# A helical minibinder for bacterial leucine--tRNA ligase

The binder covers a mostly helical surface of bacterial leucine--tRNA ligase, where a broad patch of nonpolar side chains is bordered by glutamates and short loops. The binder itself has three helices. Every structure and effect described here comes from computation, with no experiment behind it.

Target sequence: MKRLIHQSIKKVGEDIEKMRFNTAVSQLMILVNEMEKEEEIPVDDFKILVLLLSPFAPHMAEELWQMLGNKKTITYEPWPKYDESLLKEEEIELVVQVNGKVRDKIKVLADITEDEAKSKALESEKIQKWLDGRAPKKVIYIKGKLVSVVV

Starting binder: SKEAERYKKIFEEGDKEGEKLLKKHKEEIEEKIKNGVDAKTLIEIIKKLLLKQARLMGSDFEKEFKKIWKENR

Modelled complex:
Amino acid sequence: MKRLIHQSIKKVGEDIEKMRFNTAVSQLMILVNEMEKEEEIPVDDFKILVLLLSPFAPHMAEELWQMLGNKKTITYEPWPKYDESLLKEEEIELVVQVNGKVRDKIKVLADITEDEAKSKALESEKIQKWLDGRAPKKVIYIKGKLVSVVV
Amino acid sequence: SKEAERYKKIFEEGDKEGEKLLKKHKEEIEEKIKNGVDAKTLIEIIKKLLLKQARLMGSDFEKEFKKIWKENR
């Protein structure tokens, strides 16, 4: 629960900044689904949910905020802070191939971008050794699975 | 922009529904908050708000949204 709350603080905040509102609403539902499984929700965790909701439902969030005993309007509250150590996202293992043969395996975040995956694969000492100073002709990323380097 | 105004209206509709339901159950909710957050009623209201907003965002998004959404009794 605590890890998901901190992940949601970051994710929803970023989605709002980048105007990815459908993704933000999806993340809020994920958080709400997990809270529903709890027999009791700590008041502090629920206050965070209300804060994350406030850009999407400001009037409802204000009512909830006051019901929780807060005397000042929710509009004075800063966006919640998160603990970086609780943001550990699911890691996956990417296979790195050179000319169709597996030469390394790297651990990356499951949501790694294509550009980052290619960059991390090329930063590998094992991969640099197999390249032997040659420039790649082609670098192919298959999401969640592999990076293929062709020389 | 037209896209930003569209999302603003979507959020307003969900907000209005959530506020209405919250006021309807106000005394029950305040009592449950005092005794610890038994958030079952609150969670259902919030889920209804988010579902309404997701539906207004479009049928393609609603299909993806329902894969992560679970309806409670």

Mutations always refer to the binder. Each variant is built on the current lead, initially the starting binder, and compared with it.

## The nonpolar patch and its borders

Q: What does Y7L/L42F do?

A: Y7, in helix 1, rests against target F21, while L42, in helix 2, meets target F46 and L64. The variant ranks lower and is set aside. Both new side chains keep the same partners, but binder M57 loses target V25. The larger ring at 42 may disturb the fit, though the smaller residue at 7 could equally be responsible.

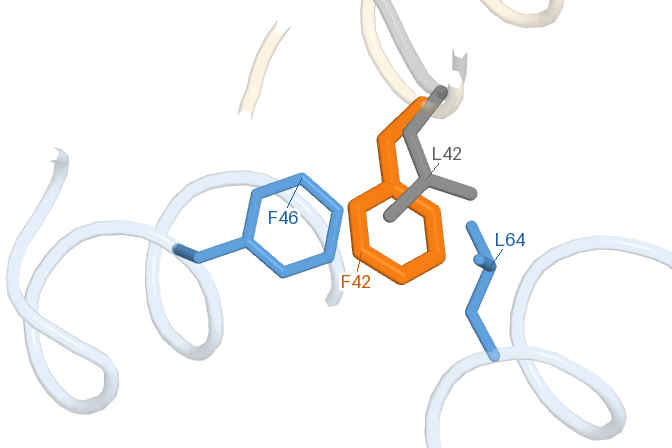
L42F beside target F46 and L64, with the old side chain gray, the new one orange and target residues blue. Each close-up shows one of several predicted models, with close polar atoms joined by dashes; the description keeps to bonds found in a majority of the models.

Q: How does A39L/K70E fare?

A: A39, in helix 2, touches target I41, and K70, in helix 3, lies near the like-charged target K37. The pair is predicted to be neutral and is not kept. L39 reaches further, to target V43 and F46, and E70 makes no lasting contact. Losses elsewhere, such as binder I43 leaving target V32, may offset the added packing.

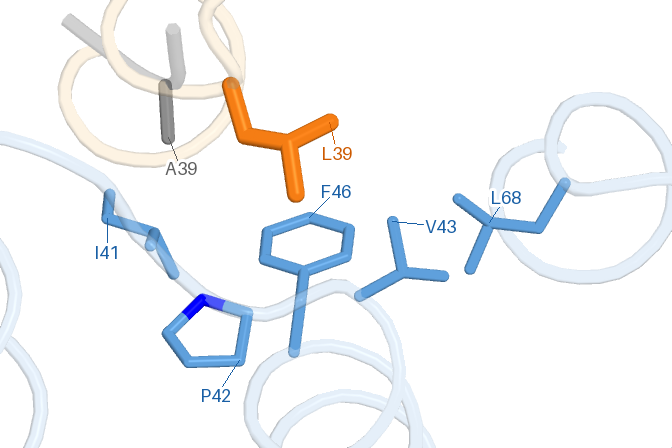
A39L with target I41, V43 and F46.

Q: What comes of E19L/L50F?

A: E19, in helix 1, sits near another negative charge, target E63. L50, in helix 2, lies against target L28 and M29. The variant ranks about level, so the lead stays. L19 contacts target H59, M60 and E63, while F50 adds target V25 and L53. Binder I46 gives up L53, but the contacts do not clearly explain the lack of gain.

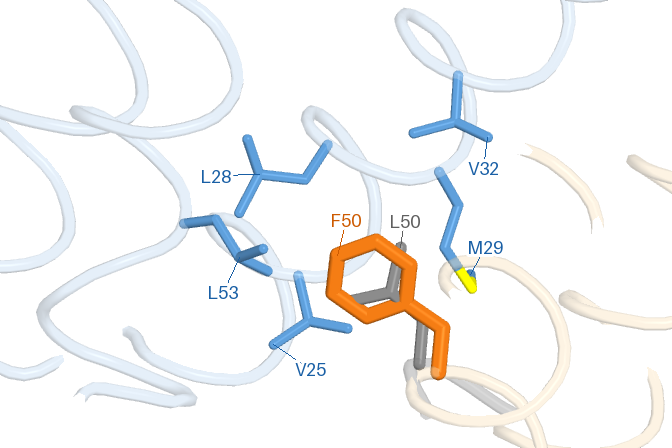
L50F with target V25, L28, M29, V32 and L53.

## Helix 1 and the start of helix 2

Q: What is the effect of D15E/V37K?

A: D15, in helix 1, touches target A57 and H59, hydrogen-bonding to the H59 side chain and the backbone of H59 and M60. V37, at the start of helix 2, meets target V43 and F46. The pair is predicted to be beneficial and becomes the current lead. E15 keeps the backbone bonds but loses the side-chain bond, and K37 has no stable partner. Binder K40 gains a bond to the backbone of target E36, and binder E19 one to that of M60. A small repositioning may favor these bonds, but neither mutation can be credited alone.

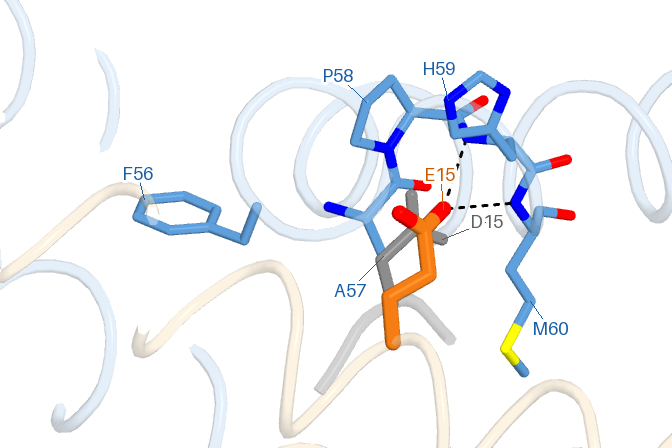
D15E with target A57, P58, H59 and M60.

Q: What happens with F11Y?

A: F11, in helix 1, sits against target F21 and F56. The variant ranks lower and is dropped. Tyrosine keeps both partners, while binder I33 loses target M67 and the new K40 bond disappears. The added hydroxyl probably suits this nonpolar site poorly, since burying it without a hydrogen bond is costly.

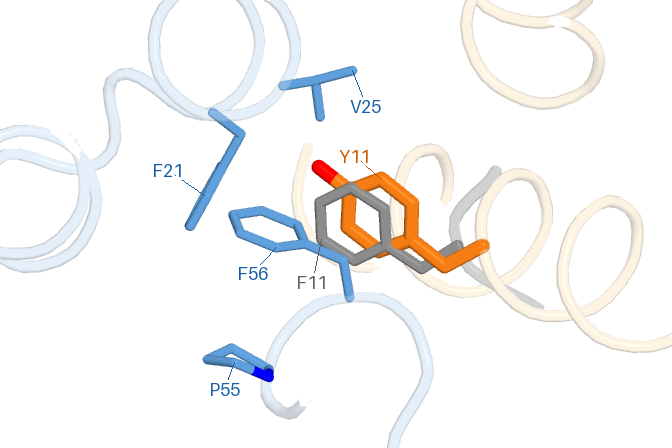
F11Y with target F21, V25, P55 and F56.

Q: Does A4S make a difference?

A: A4, early in helix 1, only grazes target M19. The mutation is predicted to be neutral and is not adopted. Serine makes no persistent contact, suggesting that this position is too peripheral for such a small change to matter.

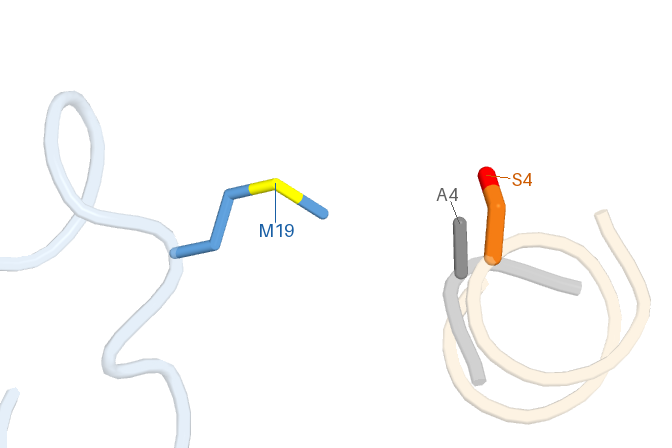
A4S near target M19.

## The middle of helix 2 and the aromatic site

Q: How does L50I compare?

A: In the current lead, L50 contacts target V25, L28 and M29. This variant ranks far lower and is discarded. I50 keeps L28 and M29 but loses V25, and the binder's K40 bond to target E36 goes too. Isoleucine is as nonpolar as leucine but branches next to the backbone, so its shape probably fits this pocket and helix less well.

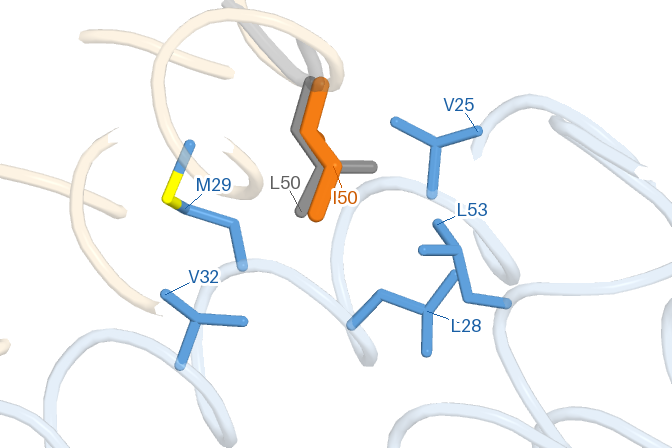
L50I with target V25, L28, M29, V32 and L53.

Q: What follows from F11H/K47R?

A: F11 lies against target F21 and F56. K47, in helix 2, touches target V32 and forms a salt bridge with target E36. The pair is predicted to be strongly deleterious and is rejected. The modelled complex is too uncertain for contacts to be read. A polar histidine at the nonpolar site is a plausible cause, though the bulkier arginine may contribute.

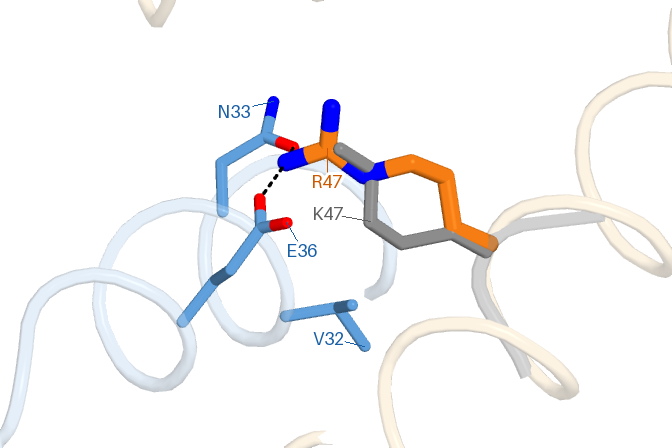
K47R with target V32, N33 and E36.

## The binder's first loop

Q: What does E30P bring?

A: E30, in the loop after helix 1, leans on target M67. The variant ranks higher and takes over as the current lead. Proline itself only brushes M67, but binder I33 gains a backbone-to-backbone hydrogen bond with it. Binder K37 now meets target E40, and binder I46 meets target L64. Proline restricts the backbone, so it may hold the loop in a shape that favors its neighbors' contacts.

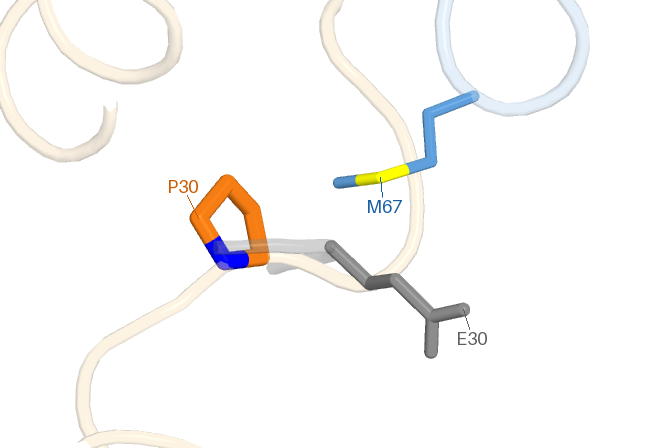
E30P beside target M67.

## Contacts across the three helices

Q: Where does F11I/K47Y rank?

A: F11 contacts target F21 and F56. K47 touches target V32, hydrogen-bonds to N33 and pairs with E36. The predicted effect is neutral, leaving the lead unchanged. I11 only skims target P55, F56 and P58, and Y47 skims V32. Binder Y7 gains contact with target F56 and a bond to the P55 backbone, which may compensate. Neither the ring at 11 nor the salt bridge appears indispensable in this combination.

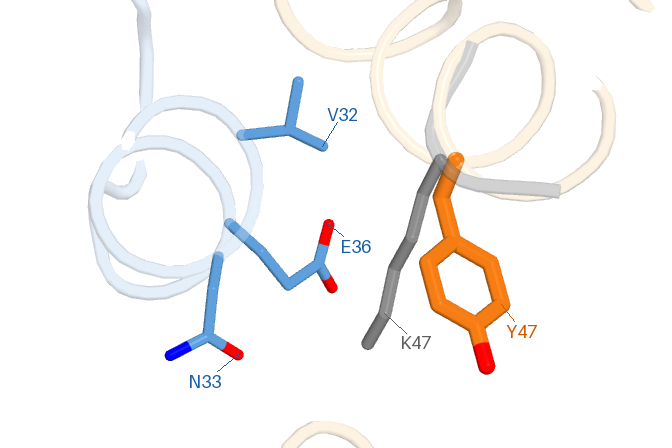
K47Y with target V32, N33 and E36.

Q: What about F65V?

A: F65, in helix 3, has no consistent target contact in the current lead. The variant ranks about the same and is not retained. Valine touches target M29, apparently too small a gain to matter.

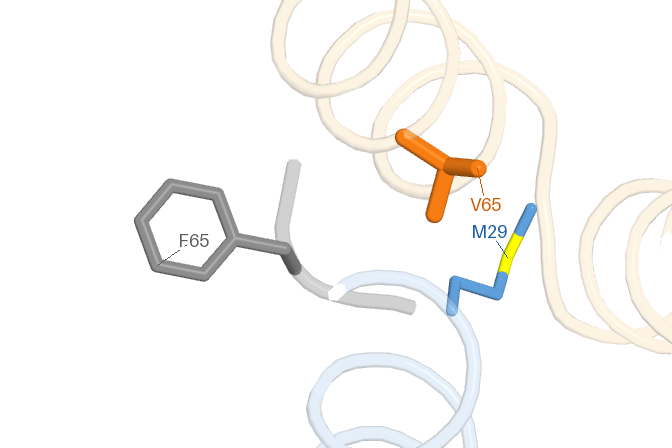
F65V near target M29, with the old binder laid onto the new pose.

Q: How does E19M/L50F perform?

A: E19 still lies near the negative target E63, and L50 contacts target L28 and M29. The pair is predicted to be beneficial and is carried forward as the current lead. M19 removes the like-charge pairing and rests on target M60. F50 spreads across target V25, L28, M29, V32 and L53, probably filling the pocket more completely. Since E19L/L50F was neutral on an earlier lead, the gain may depend on methionine or on the mutations adopted in between.

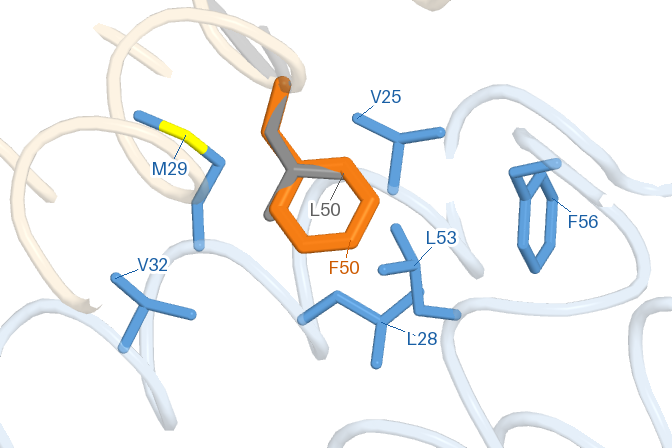
L50F with target V25, L28, M29, V32, L53 and F56.

Q: What is the result of F11Y/I45V?

A: F11 sits against target F21 and F56, while I45, in helix 2, makes slight contact with target M60. The variant ranks much lower and is abandoned. Y11 keeps its partners and V45 meets M60, but binder L49 loses target L53. The hydroxyl is again a likely liability, and valine, a poor helix former, may add to the cost.

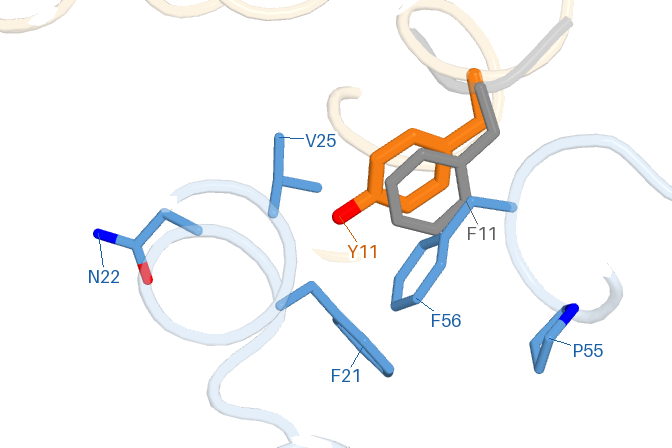
F11Y with target F21, N22, V25, P55 and F56.

## Helix 2 near the target's acidic loop, and other sites

Q: What does I43F/F50L change?

A: I43, in helix 2, contacts target M35, E36, I41 and F46, and F50 occupies the pocket around target L28. The pair is predicted to be deleterious, so the lead stands. F43 adds target V32 and L49, while L50 gives up V32 and L53. Binder K40 loses its bonds to the backbone of target E36 and E38. Either a less filled pocket or a ring displacing the acidic loop could account for this.

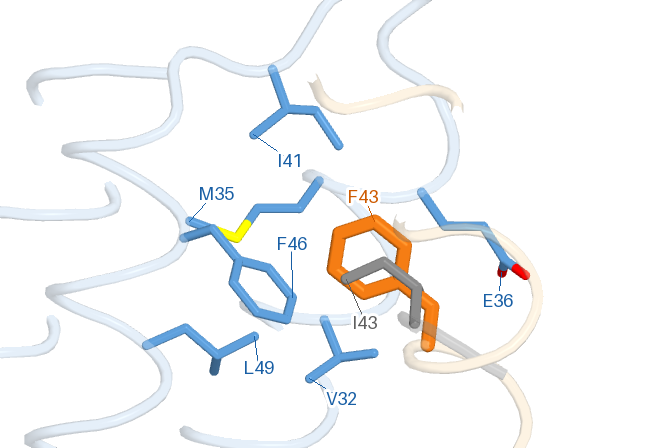
I43F with target V32, M35, E36, I41, F46 and L49.

Q: And I43F/F61E?

A: I43 has the same partners, and F61, in helix 3, covers target N22, V25 and S26. This variant ranks far lower and is not kept. F43 adds target V32, but E61 retains only a glancing contact with N22. Binder I33 also loses its hold on target M67. Replacing a broad ring with a charge likely uncovers part of the patch, although F43 may share the blame.

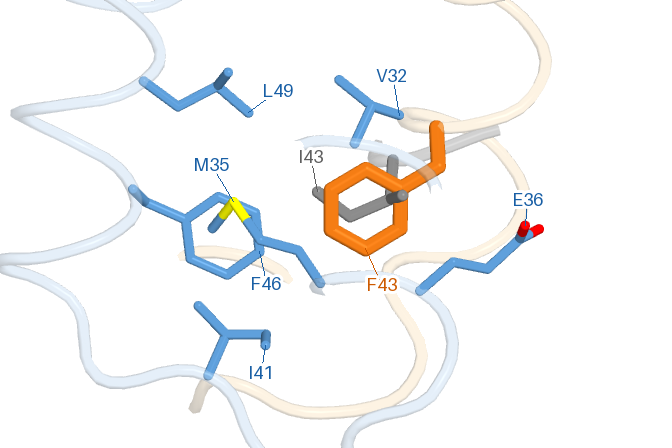
I43F with target V32, M35, E36, I41 and F46.

Q: How does G18T/F65V turn out?

A: G18, in helix 1, lies just within reach of target M60, and F65 now touches target M29. A strongly deleterious effect is predicted, and the lead is unchanged. Both new residues keep those contacts, but binder L49 and F50 lose target L53. F65V alone was neutral on an earlier lead, so suspicion falls on threonine, which may crowd a space suited to glycine.

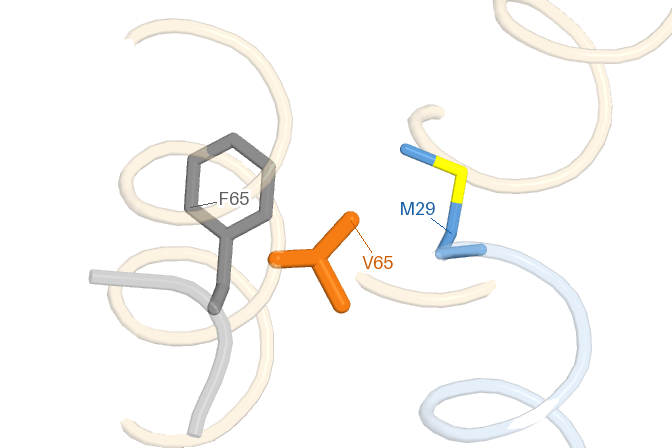
F65V beside target M29.

Q: What is the outcome of I43F/Q53I?

A: I43 sits among target M35, E36, I41 and F46, while Q53, in helix 2, hydrogen-bonds to the backbone of target F56. The variant ranks lower and is set aside. F43 again adds target V32 and L49. I53 cannot form the bond and only grazes target V25 and F56, and binder I33 loses target M67 and L68. The missing bond and the bulk at 43 are both plausible causes.

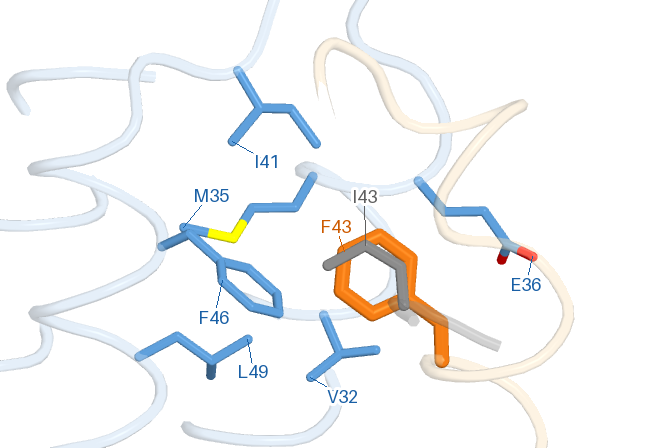
I43F among target V32, M35, E36, I41, F46 and L49.

## What the target wants

The best design carries D15E/E19M/E30P/V37K/L50F. It ranks far higher than the starting binder, and its predicted interface is confident.

Final binder: SKEAERYKKIFEEGEKEGMKLLKKHKEEIPEKIKNGKDAKTLIEIIKKLFLKQARLMGSDFEKEFKKIWKENR

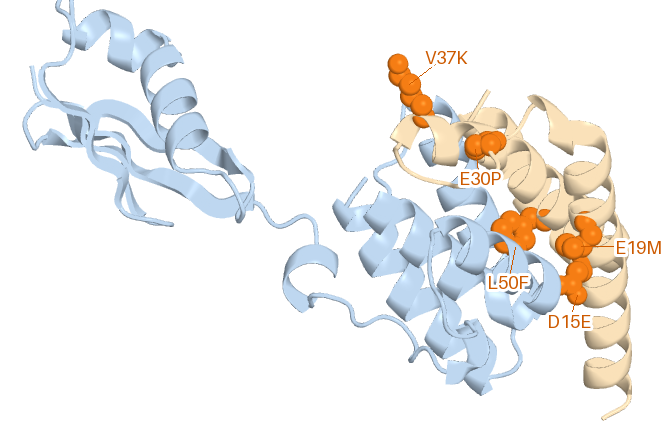
The final complex, with the target pale blue, the binder pale orange and side chains that differ from the start as orange spheres.

The predictions favor a nonpolar core. Binder F50 fills the pocket around target L28, F11 meets target F21 and F56, and F61 covers target V25. Binder L42, I43 and I46 gather around target F46, and M19 rests on target M60.

Around this core, the favored design hydrogen-bonds to the target's backbone: binder E15 to H59 and M60, K40 to E36 and E38, Q53 to F56, and I33 to M67, the last apparently helped by proline at 30. Binder K47 pairs with target E36 but may be replaceable, and positions 4 and 65 seem tolerant.

The predictions argue most directly against isoleucine at 50 and tyrosine at 11. Histidine at 11, threonine at 18, phenylalanine at 42 or 43, valine at 45, isoleucine at 53 and glutamate at 61 also warrant caution, though each appears only alongside another mutation. Extra local contacts are not enough when they come with losses elsewhere in the interface.